Student: The target is a bacterial DNA-binding helix-turn-helix protein: MEQELIFKNRIRMWRAEKRISQGELAELVGVSRQTISSIENLQFCPSARLALLICVALEKSFEEVFYFDLEQSLSNKRKTKLLLEEQKE

The starting nanobody, numbered sequentially, is: QVQLQESGGGLVQAGGSLRLSCAASGSISNIIYEGWYRQAPGKEREFVAAIDDNGDTDYADSVKGRFTISRDNAKNTVYLQMNSLKPEDTAVYYCAVNQLTDRFYPYWGQGTQVTVSS

Here is the predicted structure of the unmutated complex.
């Protein structure tokens, strides 16, 4: 089943505000720089623990850093629903 | 205060193995992860491996499949098993922890030399 919810983050934005690199953030929370990069690029969804540690490191609330893109998610669902309704006749 | 003591470094031929140890002592509550970094001459310090308080691990791509991090909670000791060693693994290896209370408090060991000869 394809994933329809689009889970995004603002880690790059908040890192720039704090002037810290991916490597520096990774060092704070105990992962590789590549893991931080993968999270930023939506290639890896972090555990709740890691997500909260990232928020603590950035000094931001969970909702300031992580969110669902409901407009894109709803658009995808509407396209799928329309395609299925067309096939019913 | 956290004190870290590394051991297990040395000289080894390419293809060989070493096991590094890092013993932690002092005020060791609230440590969120323990890990290893390394620094070769003329290069920046780089991440090698980490293990968090849940036992989840992460590795640098350059060491995946060759290095294994593990922890003995009874001894407050973290190990890095290094297999299939290459000359490019030559570096000073540092144990690191990060403690989270009101903020992040990093602690570093003094380092142990690993030299891999061709």
């Amino acid at each position: 089943m394809e994933q329809e919810l689009i889970f995004k983050n603002r880690i790059r934005m908040w890192r720039a505000e704090k002037r810290i690199s991916q490597g520096e953030l990774a060092e704070l929370v105990g992962v590789s720089r590549q893991t931080i990069s993968s999270i930023e690029n939506l290639q890896f969804c972090p555990s709740a623990r890691l997500a909260l540690l990232i928020c603590v490191a950035l000094e931001k609330s969970f909702e300031e850093v992580f969110y669902f893109d409901l407009e894109q998610s709803l658009s995808n669902k509407r396209k799928t629903k329309l395609l299925l309704e067309e096939q019913k006749e | 205060q956290v004190q870290l003591q590394e051991s297990g470094g040395g000289l080894v031929q390419a293809g060989g193995s070493l096991r590094l140890s890092c013993a932690a002592s002092g005020s060791i509550s609230n440590i969120i992860y323990e890990g290893w970094y390394r620094q070769a001459p003329g290069k920046e310090r780089e991440f090698v491996a980490a293990i968090d308080d849940n036992g989840d691990t992460d590795y640098a791509d350059s060491v995946k499949g060759r290095f294994t991090i593990s922890r003995d909670n009874a001894k407050n000791t973290v190990y890095l098993q290094m297999n299939s060693l290459k000359p490019e693994d030559t570096a000073v290896y540092y144990c690191a922890v990060n403690q989270l209370t009101d903020r992040f408090y990093p602690y570093w060991g003094q380092g142990t030399q690993v030299t891999v000869s061709s």

Tutor: All structures and binding outcomes here are computational estimates, and none has been measured.

Student: The first step puts arginine in place of Tyr33, phenylalanine in place of Asp52 and tryptophan in place of Asn98. Tyr33 touches target Glu27, Val29 and Gly30, Asp52 forms a salt bridge with target Arg49, and Asn98 hydrogen-bonds to target Leu28's backbone. What happens?

Tutor: The variant is a far poorer predicted binder, with no reliable placement on the target. Losing the salt bridge or crowding position 98 could contribute.

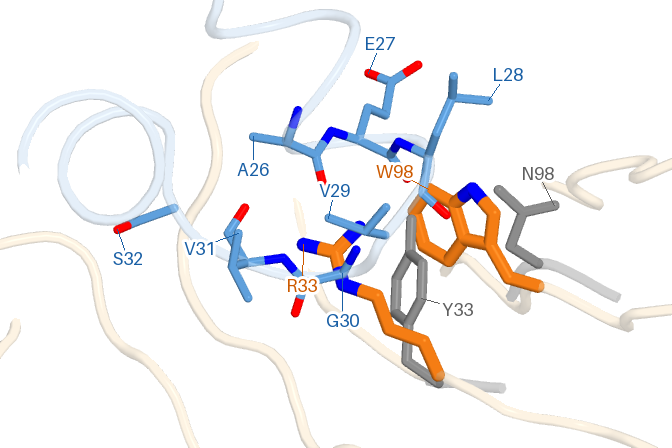
Arg33 and Trp98 overlaid on the starting pose near target Glu27 to Val31, with old side chains gray, new ones orange and target residues blue. Throughout, dashed lines are the polar contacts of just the one model drawn; the text counts only contacts that most of the models share.

Student: What about asparagine in place of Tyr33, threonine in place of Asn98 and leucine in place of Phe104, which rests against target Leu28, Val56 and Ala57?

Tutor: That is a poorer predicted binder. Thr98 keeps the backbone bond and Asn33 makes one to target Val29, but Asn33 loses target Glu27 and Leu104 loses target Leu28. Smaller side chains probably cover this surface less well.

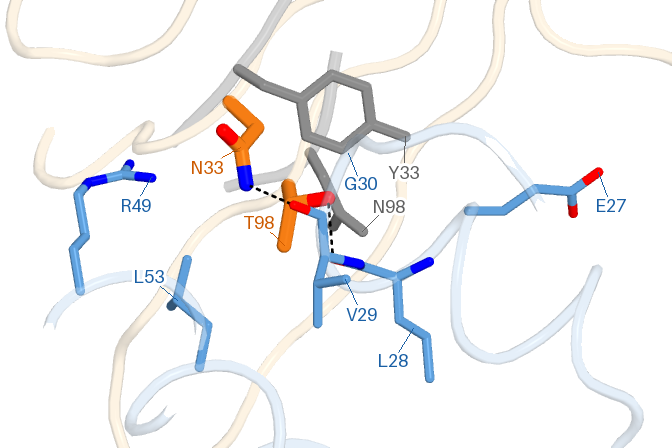
Asn33 and Thr98 beside target Glu27 to Gly30.

Student: Next come tryptophan in place of Tyr33, histidine in place of Asp52 and asparagine in place of Tyr105, which has no lasting target contact.

Tutor: This is a better predicted binder and becomes the parent sequence. Trp33 hydrogen-bonds to the backbone of target Glu27 and Leu28. His52 trades the salt bridge for hydrogen bonds to target Arg49 and Gly30's backbone, while Asn105 stays uninvolved. Satisfying exposed backbone may explain the gain, though no mutation is isolated.

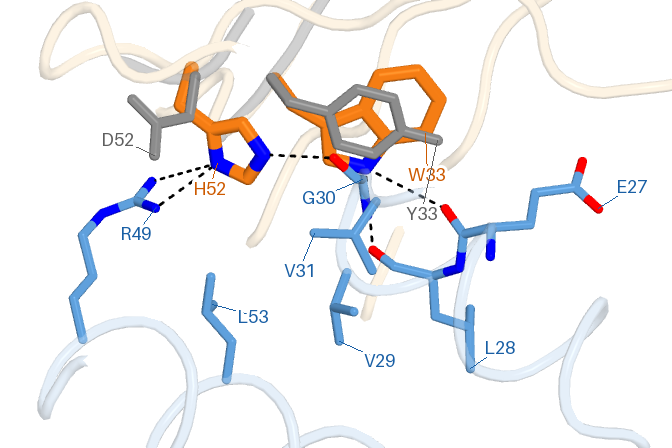
Trp33 and His52 with target Glu27, Leu28, Gly30 and Arg49.

Student: Now try tyrosine in place of Asn98, at target Leu28's backbone, and isoleucine in place of Phe104, on the target's hydrophobic patch around Val56.

Tutor: We get a far poorer predicted binder, without a dependable pose. As in the first step, an aromatic ring at 98 may be too bulky, but Ile104 could equally be responsible.

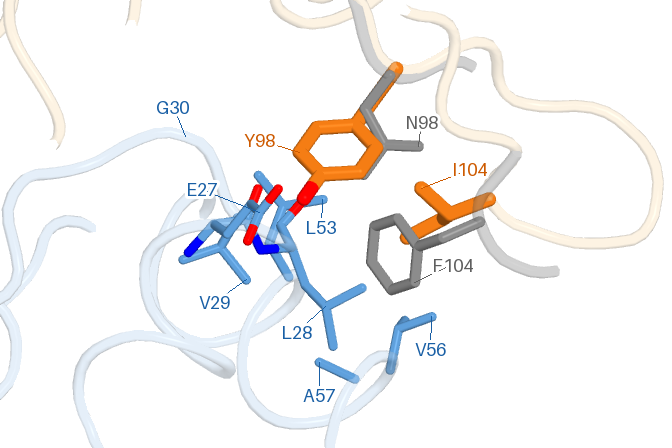
Tyr98 and Ile104 overlaid on the parent pose near target Leu28, Val56 and Ala57.

Student: And asparagine in place of Trp33, which covers target Val29 and Gly30, with phenylalanine in place of Asn54, which touches target Arg49?

Tutor: The pair is a much poorer predicted binder. Phe54 still meets target Arg49, but Asn33 loses target Val29 and the bond to Glu27's backbone. The missing tryptophan ring is a plausible cause.

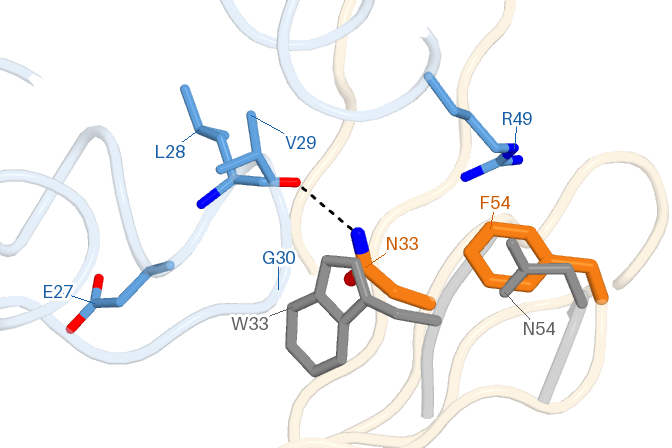
Asn33 and Phe54 with target Glu27 to Gly30 and Arg49.

Student: Suppose we put asparagine in place of Asp58, which hydrogen-bonds to target Ser32 and Thr35, and valine in place of Phe104 on the hydrophobic patch.

Tutor: The result is a far poorer predicted binder whose position is uncertain. Asparagine lacks the charge that can strengthen those bonds, and valine offers less surface, so either may matter.

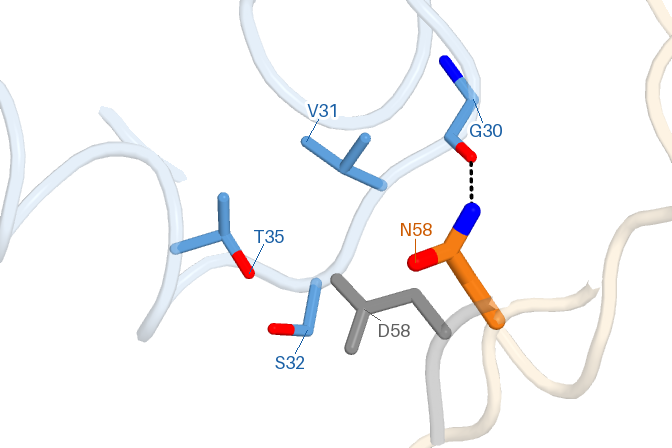
Asn58 near target Val31, Ser32 and Thr35.

Student: How about glutamine in place of Tyr59, which only grazes target Ser32, and isoleucine in place of Phe104, beside target Leu28, Val56 and Ala57?

Tutor: It is a far poorer predicted binder, although both positions keep their partners. Elsewhere, Asp58 loses a bond to target Ser32, and Leu100 leaves target Val56. Branched isoleucine may fit worse than a flat ring, but the contacts hardly explain so large a drop.

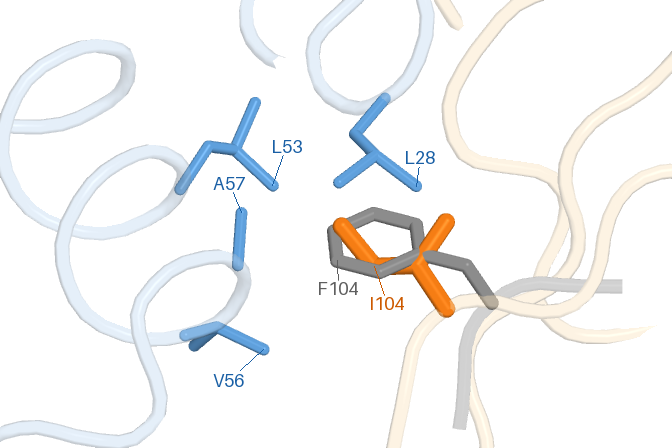
Ile104 against target Leu28, Leu53, Val56 and Ala57.

Student: Another step has glycine in place of Ala50, proline in place of Asn54 and isoleucine in place of Leu100. Ala50 brushes target Gly30, Asn54 meets target Arg49, and Leu100 contacts target Val56.

Tutor: This one is a much poorer predicted binder. Gly50 remains marginal, Pro54 leaves target Arg49, and Ile100 scarcely reaches target Val56. Glycine and proline may also disturb the shape of the nanobody's CDR2 loop.

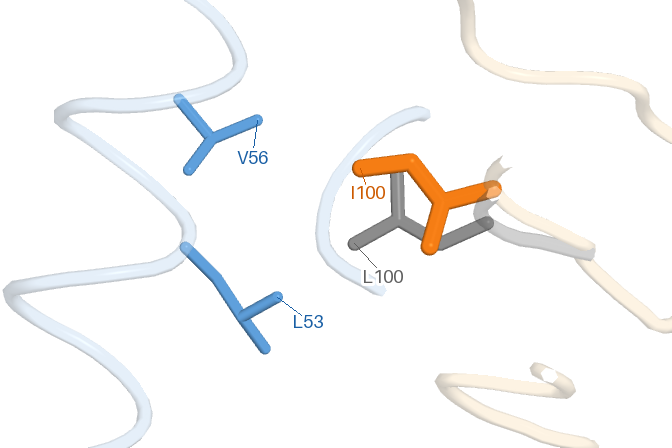
Ile100 near target Leu53 and Val56.

Student: What of tryptophan in place of His52, tyrosine in place of Asn54 and leucine in place of Asp58? The first two touch target Arg49, and Asp58 bonds to target Ser32 and Thr35.

Tutor: No convincing complex emerges, and it is a far poorer predicted binder. Leucine's side chain cannot hydrogen-bond, and tryptophan may crowd position 52.

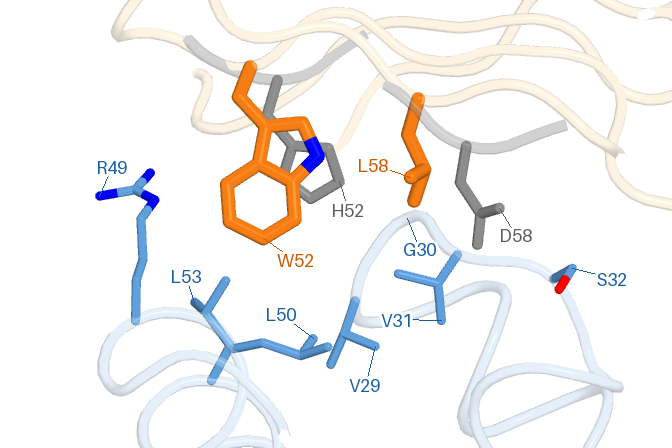
Trp52 and Leu58 near target Gly30, Ser32 and Arg49.

Student: Then consider aspartate in place of His52, which bonds to target Gly30 and Arg49, plus phenylalanine in place of Asn54, also beside that arginine.

Tutor: That makes a poorer predicted binder. The salt bridge returns and Phe54 lies against target Arg49, but the bond to target Gly30 disappears. Aspartate cannot donate to a backbone carbonyl, which may matter more than pairing charges.

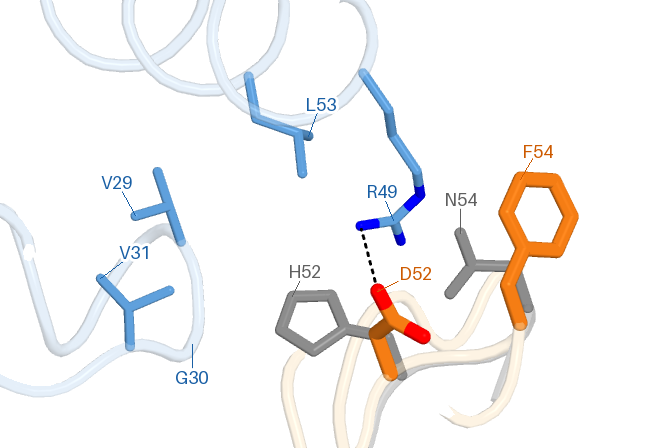
Asp52 and Phe54 with target Gly30 and Arg49.

Student: Take serine in place of Trp33, tyrosine in place of His52 and leucine in place of Asp58. All three originals hydrogen-bond to the target's backbone between Glu27 and Ser32.

Tutor: This is a far poorer predicted binder, with no trustworthy pose. Disturbing several anchors at once probably costs too much.

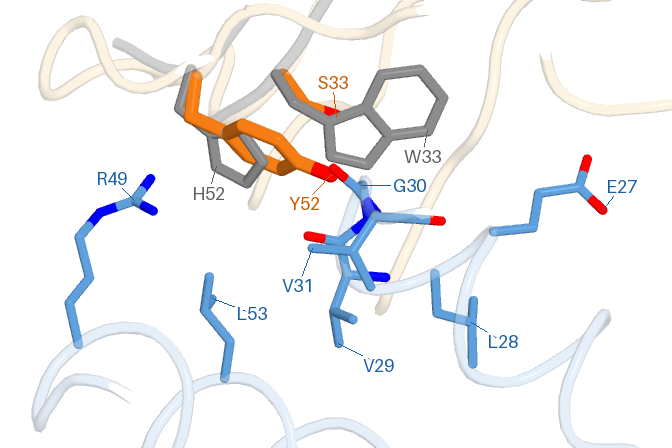
Ser33 and Tyr52 overlaid on the parent pose near target Glu27 to Val31 and Arg49.

Student: What follows from tryptophan in place of Asn54, beside target Arg49, and methionine in place of Asn98, bonded to target Leu28's backbone?

Tutor: The variant is a better predicted binder and takes over as the parent sequence. Trp54 lies against target Arg49, Met98 packs against target Leu28, and Ile32 and Phe104 gain target Leu53. Hydrogen bonds are lost at 98 and between target Arg49 and both Ile32 and His52. Added nonpolar packing seems to outweigh that, though the mutations share the credit.

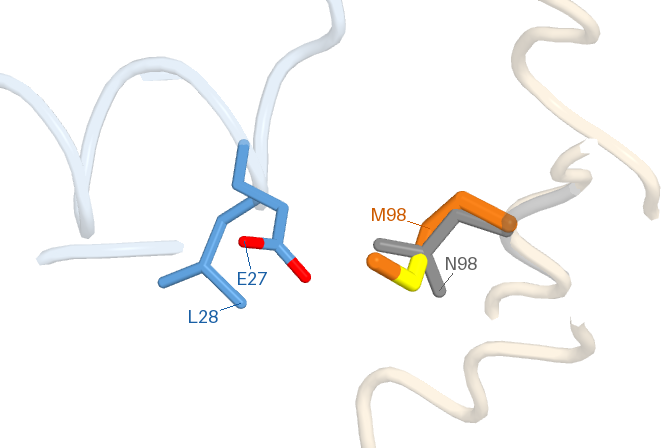
Met98 beside target Glu27 and Leu28.

Student: Next are alanine in place of Ile32, glutamine in place of Leu100 and glutamate in place of Phe104. Ile32 touches target Leu53, Leu100 now only skims target Leu53 and Val56, and Phe104 covers both.

Tutor: It is a far poorer predicted binder and has no settled pose. Stripping away hydrophobic surface and putting a charge against this patch is the likely reason.

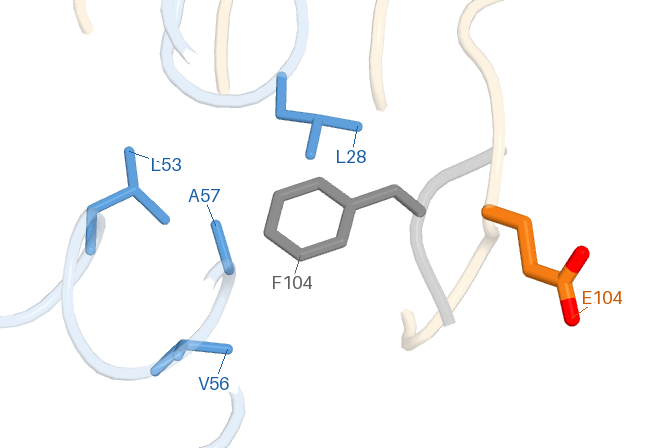
Glu104 overlaid on the parent pose near target Leu28, Leu53, Val56 and Ala57.

Student: And lysine in place of His52, now bonded to the backbone of target Val29 and Gly30, with tryptophan in place of Phe104 on that patch?

Tutor: This is a comparable predicted binder, so the parent sequence stays. Both keep the same partners, suggesting that another donor suits 52 and another aromatic ring suits 104.

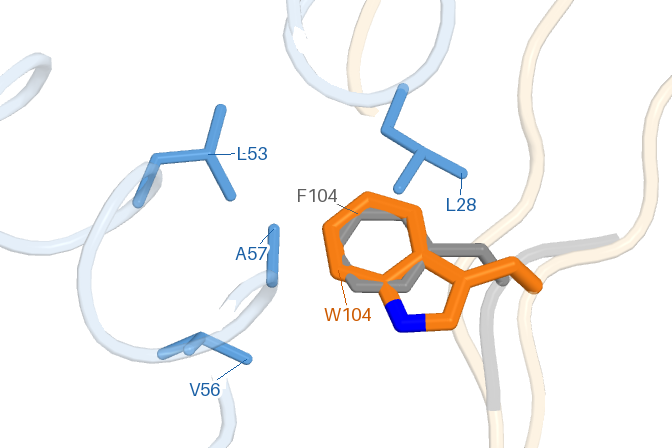
Trp104 against target Leu28, Leu53, Val56 and Ala57.

Student: How about leucine in place of Asp56, aspartate in place of Tyr59 and phenylalanine in place of Leu100? The originals only brush the target, at Ser47, at Ser32, and at Leu53 and Val56, respectively.

Tutor: It is an equally good predicted binder, or nearly, and is not carried forward. Phe100 packs against target Val56 and Trp54 gains target Leu53, while the other mutations remain peripheral. These edge positions seem tolerant.

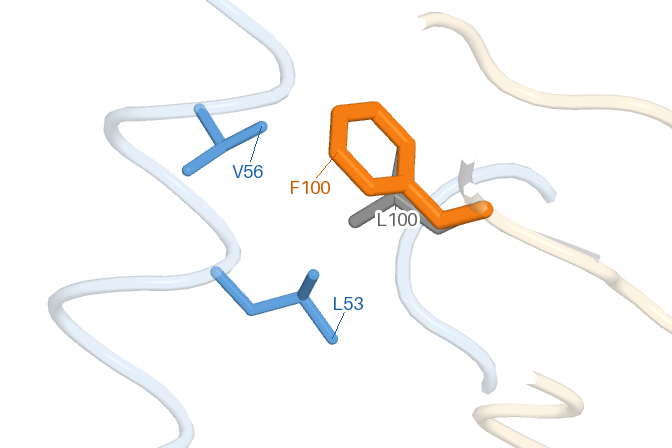
Phe100 near target Leu53 and Val56.

Student: What about asparagine in place of Ile32, on target Leu53, and leucine in place of Phe104, which shares that contact?

Tutor: That is a poorer predicted binder. Asn32 still touches target Leu53, but Leu104 loses target Leu53 and Val56. A polar group and reduced coverage probably both suit the patch badly.

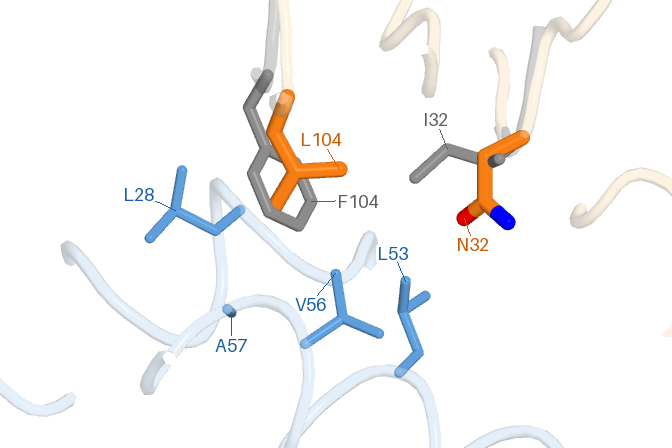
Asn32 and Leu104 with target Leu28, Leu53, Val56 and Ala57.

Student: Which design comes out best?

Tutor: The one carrying Trp33, His52, Trp54, Met98 and Asn105, a better predicted binder than the start, with a confidently modelled interface: QVQLQESGGGLVQAGGSLRLSCAASGSISNIIWEGWYRQAPGKEREFVAAIHDWGDTDYADSVKGRFTISRDNAKNTVYLQMNSLKPEDTAVYYCAVMQLTDRFNPYWGQGTQVTVSS

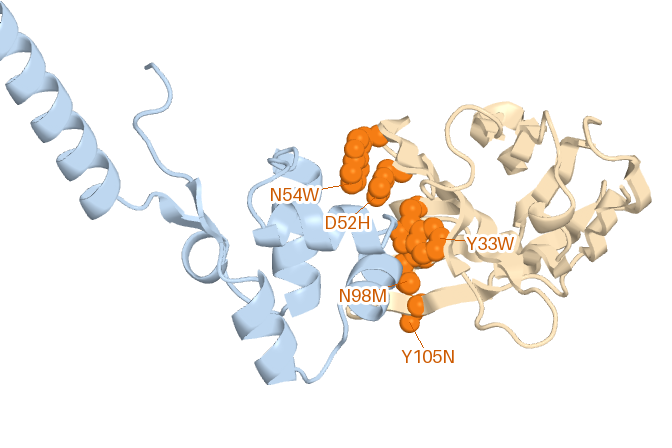
The final complex, target pale blue and nanobody pale orange, with changed side chains as orange spheres.

Student: So what does this target want?

Tutor: The predictions favor hydrogen bonds to its backbone from Glu27 to Gly30, supplied by tryptophan at nanobody position 33 and a donor such as histidine or lysine at 52. Asp58 holds target Ser32 and Thr35, and Trp54 covers target Arg49. The target's patch of Leu28, Leu53, Val56 and Ala57 suits an aromatic ring at 104, flanked by Ile32 and Met98. Framework residues, never varied, also take part: Arg45 and Trp108 meet target Glu27, and Phe47 meets target Val31 and Ser32.

The predictions argue against small residues at 33, aromatic rings at 52 or 98, replacing Asp58, and aliphatic or charged residues at 104. Since mutations always come in groups, each preference remains an inference.